User: The target is the damage-inducible protein DinB, from the Bacteroidota/Chlorobiota group: MPTDPSRLIDLFDYTGWANDLILDAMEALEDGTEPAGEALRLMSHVARAQEIWLGRVQGTEAARQPIWPVFSREECRVRAGASLQAWRTHLASCTTEALDEPIAYRNSKGVAFTSTLGEIALHVVNHGTHHRAQVSRILRIAGHPPPATDYIFYRRRPGGG

The starting binder is a nanobody: QVQLQESGGGTVQPGGSLKLSCSAAPEIILYTRAMGWFRQAPGQEREFVAGIKIYSGKTYYADSVKGRFTISRDNAMNAVYLQMNSVKAEDTAVYYCAAILYLRGRYYSGTPDYWGQGTQVTVSS

Computed backbone of the complex, before any changes:
Amino acid sequence: MPTDPSRLIDLFDYTGWANDLILDAMEALEDGTEPAGEALRLMSHVARAQEIWLGRVQGTEAARQPIWPVFSREECRVRAGASLQAWRTHLASCTTEALDEPIAYRNSKGVAFTSTLGEIALHVVNHGTHHRAQVSRILRIAGHPPPATDYIFYRRRPGGG
Amino acid sequence: QVQLQESGGGTVQPGGSLKLSCSAAPEIILYTRAMGWFRQAPGQEREFVAGIKIYSGKTYYADSVKGRFTISRDNAMNAVYLQMNSVKAEDTAVYYCAAILYLRGRYYSGTPDYWGQGTQVTVSS
């Protein structure tokens, strides 16, 4: 259980860094091919999930958007960046106690759940890592070495703390 | 301390060729988004020459050097090369290697994060 919003903010900053690397690497995939299309579908899903989960937390219409949109690579970058900044702003306004606040929501199939804010934030981070790993495999199979997106490399970056 | 190290500068006759090299320090290699070359002639602003995106291999050139210069990358050596062919007097300048890195939690700014110390290229008859 995270005990501090600042640790979650670090993970969201990591997510932004990792998304950037993957989105750049996807440019090596030939447009119109199955690998390019699947990678794009996965990263569109990552960007949308970031929007949807914040919408569920904040009670906005963003929570009801389709979960498998098709975006261009540039649109993925813009939407993923904007939603991560919105997450960062939301978490920066939270106390440690707010992370244990229960959030009631419905999934894309209309089934009701309750999860804490902290659990939801961690889920968004893990969800991104999961799908980026799938894109990394697509890159490797297509003959393109994927970027190193392990969290520990993010921490080791020049000027990083 | 030195993040980018240029080599290969010197004097070359008009119409000749020269190859510049730039190596990136090991600690920045994994984090490099793009590398490239800029140049600055006396009394002039520093100008873009050529660039390469590390993961996609996509290349970019200033109009003044298209067809004459070629940028390439050695994936194993973490080095970038600028092959200068059919050089002209106007190519005389200090050539700087530059790198743009993936930065913590922000978008690409377009401004290089690291610069080399520069290497002189002089085109003279």
């Amino acid at each position: 259980m995270p005990t501090d919003p600042s640790r979650l903010i670090d993970l969201f900053d990591y997510t932004g860094w990792a998304n950037d690397l993957i989105l750049d690497a996807m440019e090596a995939l030939e447009d119109g091919t199955e690998p390019a299309g699947e990678a794009l579908r996965l990263m569109s899903h990552v960007a949308r999930a970031q929007e949807i989960w914040l919408g569920r937390v904040q009670g906005t219409e963003a929570a009801r958007q389709p979960i498998w949109p098709v975006f261009s690579r540039e649109e993925c970058r813009v939407r993923a960046g904007a939603s991560l900044q919105a997450w960062r702003t939301h978490l920066a306004s939270c106390t440690t106690e707010a992370l244990d606040e229960p959030i009631a929501y419905r999934n894309s199939k209309g089934v009701a759940f309750t999860s804490t804010l902290g659990e939801i934030a961690l889920h968004v981070v893990n969800h991104g890592t999961h799908h980026r790993a799938q894109v990394s495999r697509i890159l490797r199979i297509a003959g393109h070495p994927p970027p190193a997106t392990d969290y520990i490399f993010y921490r080791r970056r020049p000027g990083g703390g | 301390q030195v993040q980018l190290q240029e080599s290969g500068g010197g004097t070359v006759q008009p119409g000749g060729s020269l190859k510049l090299s730039c190596s990136a320090a090991p600690e920045i290699i994994l984090y490099t988004r793009a590398m490239g070359w800029f140049r600055q002639a006396p009394g002039q602003e520093r100008e873009f020459v050529a660039g390469i995106k590390i993961y996609s291999g996509k290349t970019y050139y200033a109009d003044s050097v298209k067809g004459r210069f070629t940028i390439s990358r050695d994936n194993a050596m973490n080095a970038v090369y600028l092959q200068m062919n059919s050089v002209k007097a106007e190519d005389t300048a200090v050539y700087y290697c530059a790198a743009i890195l993936y930065l913590r939690g922000r978008y690409y700014s377009g401004t290089p994060d690291y610069w080399g110390q520069g290497t002189q290229v002089t085109v003279s008859s």

Where do they meet?

Reply: The target offers an acidic helical stretch, D20, D24 and E27, beside a more hydrophobic surface around W17, F153 and P158, with R77 and R157 adding positive charge. All three of the nanobody's binding loops, the CDRs, reach this site. Numbering runs sequentially along each chain, without an antibody scheme. All structures and binding outcomes here are computed predictions, not measurements.

User: What does the first trial, R to K at position 33 of the binder, do?

Reply: It scores level with the start, which remains the current lead. Either side chain at this CDR1 position forms a salt bridge with target D24, so the charge pairing is preserved.

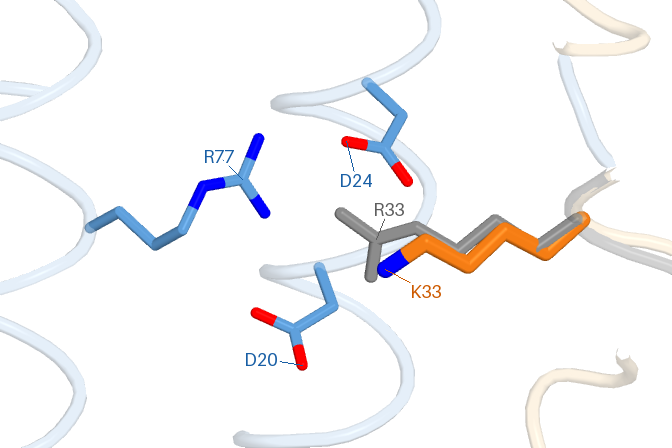
R to K at position 33 near target D20, D24 and R77, with the old side chain gray, the new one orange and target residues blue. Only one of the repeated predictions is pictured each time, with dashes for its possible hydrogen bonds; the text counts only contacts that most of the models share.

User: And that swap together with A to F at position 34 and R to P at position 104?

Reply: The combination is favored by the calculation and becomes the current lead. Binder K33 now pairs with target D20 as well as D24, and binder K53 also reaches D24. In CDR3, proline keeps contact with target Y154 and R157, adds D13, and removes a positive charge beside R157, plausibly easing repulsion. Position 34 has no steady contact either way. This trial alone cannot divide the credit.

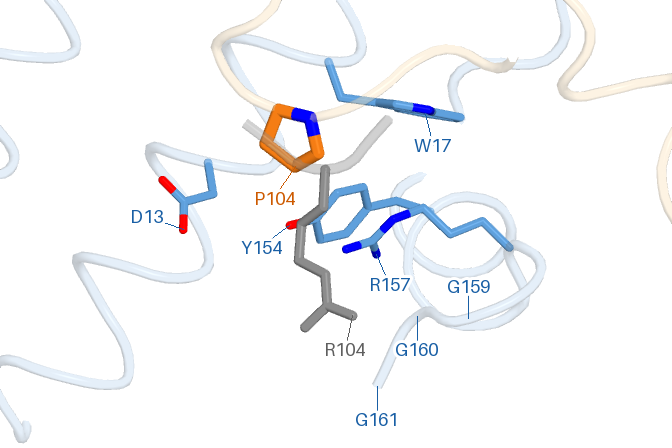
R to P at position 104, with target D13, W17, Y154 and R157.

User: What about S to R at position 56 with L to R at position 103?

Reply: That scores below the current lead and is dropped. In CDR2, serine hydrogen-bonds to target E27, whereas arginine only grazes target A28. Position 103 brushes target W17 before and after, so the lost E27 contact is the likelier cause.

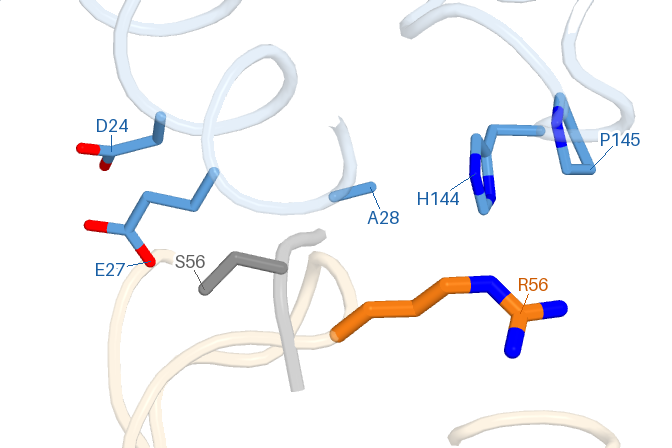
S to R at position 56, near target D24, E27 and A28.

User: Y to D at position 31 with Y to Q at position 107?

Reply: This is expected to be a much weaker binder. Binder Y31 lies against target W17, F153, R157 and P158 and hydrogen-bonds to the F153 backbone. Aspartate bonds to W17 and touches R157, but has no ring to cover that surface. Binder L101 also loses target P158, and position 107 loses target R77. The missing ring at 31 probably matters most, though it is not isolated.

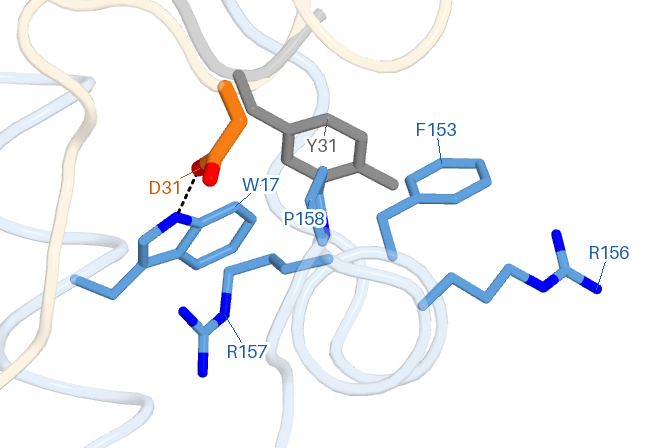
Y to D at position 31, among target W17, F153, R157 and P158.

User: How does R to P at position 106 fare?

Reply: The calculation strongly disfavors it. This CDR3 arginine only skims target D20, and proline skims target Q85 instead. Yet binder K33 loses its salt bridges to target D20 and D24, and binder K53 its bridge to D24. Proline's constrained backbone may reshape the loop and unsettle these pairings.

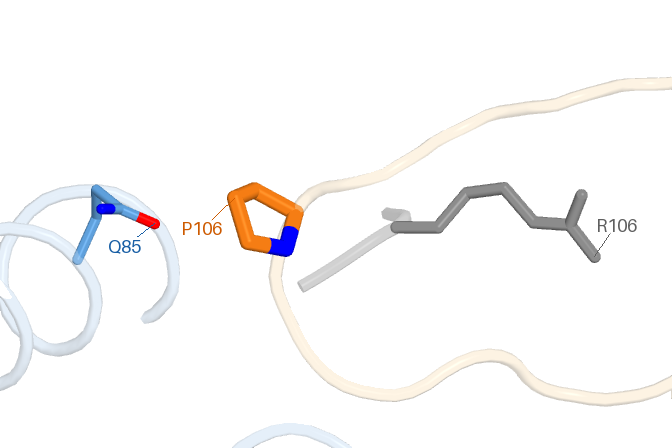
R to P at position 106, with target Q85.

User: Take K to Y at position 33, L to Y at position 103 and Y to R at position 107.

Reply: Together they score far below the current lead. Binder Y33 rests against target D24 but cannot form lysine's salt bridges. Position 103 trades a faint touch on target W17 for one on P158, and position 107 leaves target R77. Any of the swaps could contribute.

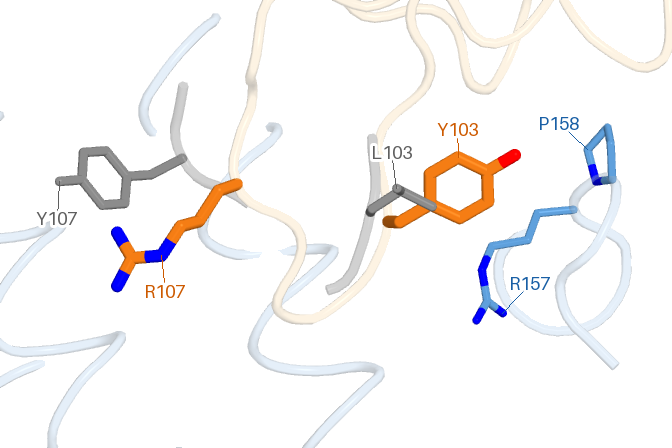
Y to R at position 107 and L to Y at position 103 near target R157 and P158, with the old binder overlaid on the new pose.

User: And K to Y at position 33 alone?

Reply: It too is strongly disfavored, so this swap suffices for a large loss. The bridges from position 33 to target D20 and D24 vanish, as does binder K53's bridge to D24. New contacts, including binder Y108 with target R77, do not compensate. Since arginine and lysine fare alike here, positive charge appears to be what counts.

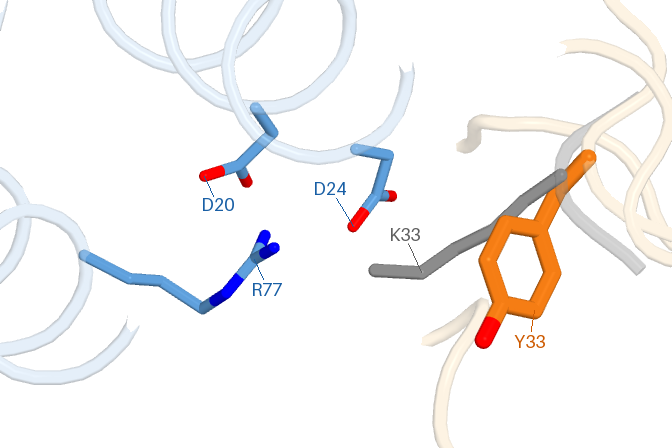
K to Y at position 33, facing target D20, D24 and R77.

User: What happens with P to R at position 104, restoring the starting residue?

Reply: A weaker binder is expected, so proline stays. Arginine gives up the close fit against target D13, Y154 and R157 and puts like charge beside R157. This supports a contribution from proline itself, probably as a compact, uncharged residue.

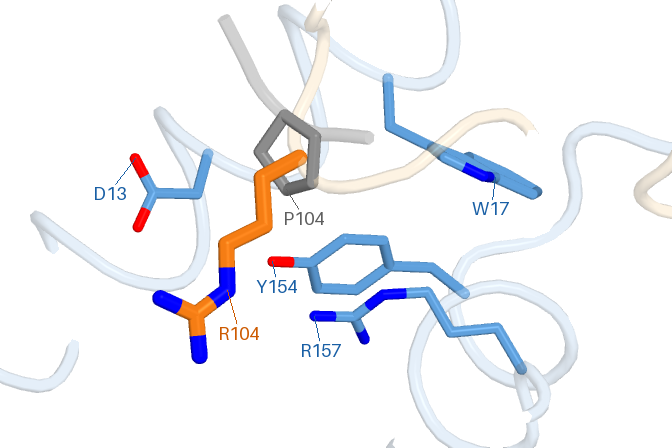
P to R at position 104, beside target D13, Y154 and R157.

User: T to I at position 32 with L to Q at position 103?

Reply: This pair scores above the current lead and replaces it. Position 32 makes no steady target contact in either form. Glutamine keeps a light touch on target W17 and adds similar ones on R157 and P158, while binder K53 settles against target D24. These small changes do not clearly explain the gain.

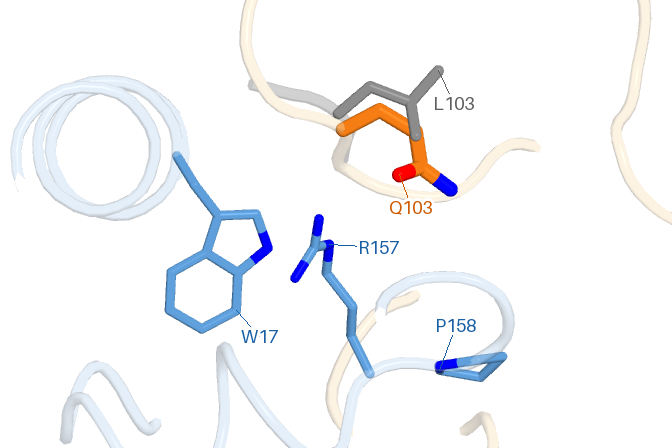
L to Q at position 103, with target W17, R157 and P158.

User: What of K to L at position 58 with Y to R at position 107?

Reply: The calculation has no real preference, and the current lead stands. Leucine in CDR2 removes a positive charge near target R73 and grazes E27. Binder Y107, which now lies against target D20 and G81, gives way to an arginine without steady contact, and binder K33 loses its D20 bridge. Gains and losses may cancel.

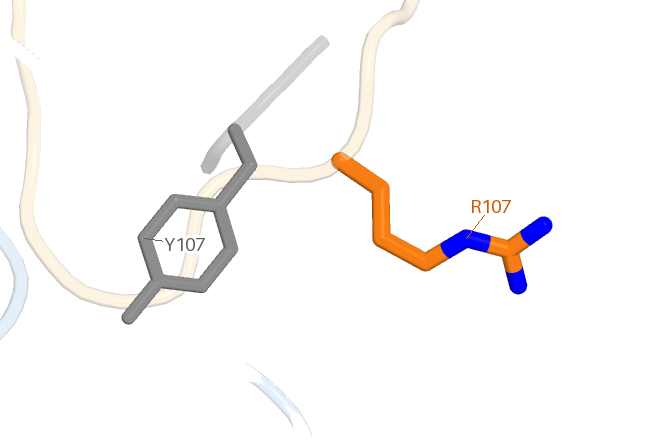
Y to R at position 107, with the old binder overlaid on the new pose and no target residue near enough to draw.

User: And Y to F at position 107?

Reply: It scores about the same and is not kept. Phenylalanine leaves target D20 and G81 and only brushes R88, while binder Y108 gains a hydrogen bond to target D20, perhaps making up the difference.

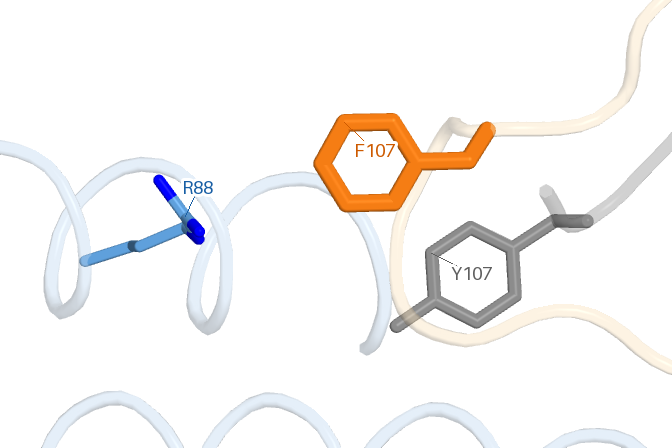
Y to F at position 107 near target R88, with the old binder overlaid on the new pose.

User: How about Y to S at position 102?

Reply: The result is expected to be a far weaker binder. This CDR3 tyrosine lies along target D20, L21 and D24 and hydrogen-bonds to D24. Serine keeps L21 and bonds to target W17, but no longer reaches the aspartates, and binder K33 loses its bridges to them. The ring seems both to cover the helix and to support the neighboring charge pairs.

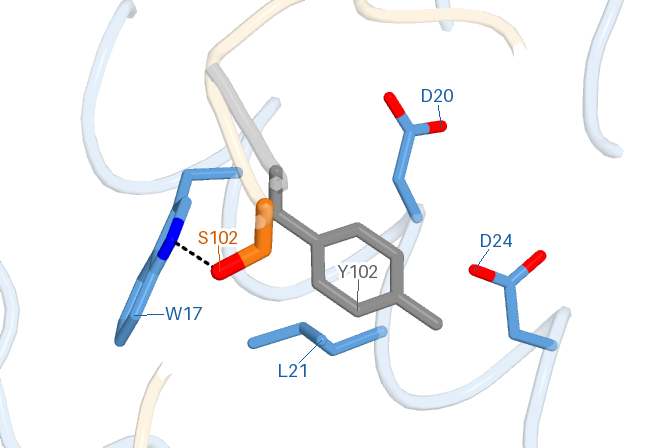
Y to S at position 102, against target W17, D20, L21 and D24.

User: R to A at position 106?

Reply: The calculation favors it, making this the current lead. Alanine sits against target D20, which arginine only skimmed. Binder G105 gains a backbone-to-backbone hydrogen bond with target D13, and binder Y108 bonds to D20 as Y107 leaves it. A small side chain may let the loop approach the helix without the constraint proline imposes here.

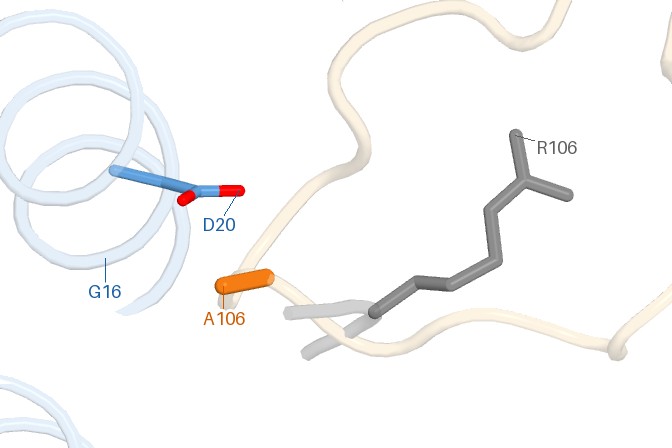
R to A at position 106, beside target G16 and D20.

User: What about Y to F at position 31, Q to Y at position 103 and P to R at position 104?

Reply: That set scores far below the current lead. Phenylalanine keeps the ring contacts but lacks the hydroxyl to bond with the target F153 backbone. Arginine loses target Y154 and again brings like charge to R157, while position 103 still just brushes target W17. Binder K33 and A106 also lose their interactions with target D20. Arginine at 104 is already disfavored alone, so the hydroxyl's share is uncertain.

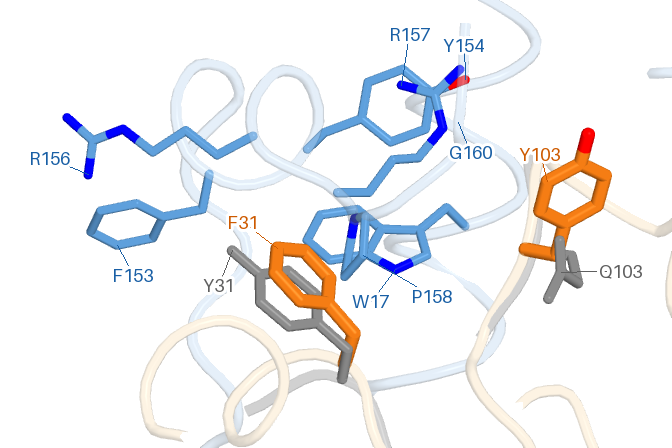
Y to F at position 31 and Q to Y at position 103, around target W17, F153, R157 and P158.

User: And S to K at position 56?

Reply: It is disfavored by the calculation, so serine stays. Lysine still touches target E27 but loses the hydrogen bond and forms no salt bridge, despite the opposite charge. Binder Y55 also shifts from target L21 to D24. As with arginine, the side chain may be too long to engage E27 well.

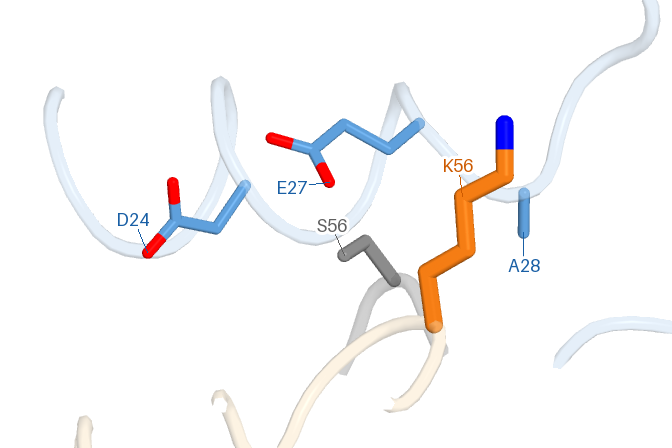
S to K at position 56, near target D24, E27 and A28.

User: Which design comes out best overall?

Reply: The lead that gains alanine at position 106: QVQLQESGGGTVQPGGSLKLSCSAAPEIILYIKFMGWFRQAPGQEREFVAGIKIYSGKTYYADSVKGRFTISRDNAMNAVYLQMNSVKAEDTAVYYCAAILYQPGAYYSGTPDYWGQGTQVTVSS

It carries T to I at position 32, R to K at position 33, A to F at position 34, L to Q at position 103, R to P at position 104 and R to A at position 106. It is expected to be a much stronger binder than the start, and its interface is predicted with confidence.

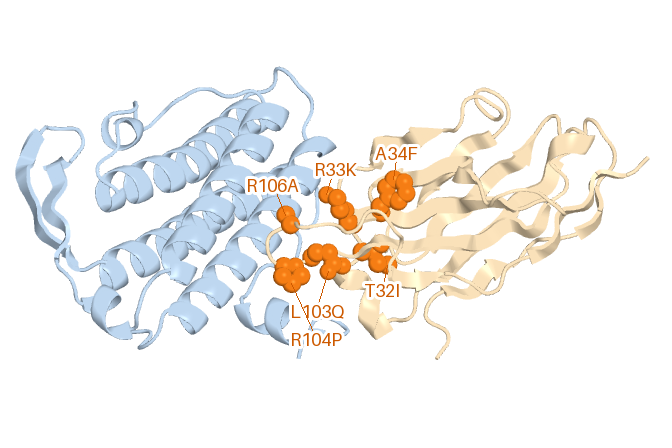
The final complex, with the target pale blue, the binder pale orange and side chains that differ from the start as orange spheres.

User: So what does this target want from a binder?

Reply: Along the target's acidic helix, the predictions favor a positive residue at binder position 33 facing D20 and D24, tyrosine at 102 beside it, and a short hydrogen-bonding serine at 56 for E27. On the target's W17 and F153 surface they appear to favor tyrosine at binder position 31, though its swaps never come alone. In CDR3 they prefer compact, uncharged residues, proline at 104 and alanine at 106, while 107 tolerates some change.

They disfavor replacing the charge at 33 with tyrosine, shrinking the rings at 31 or 102, long basic side chains at 56, proline at 106, and arginine at 104 beside target R157.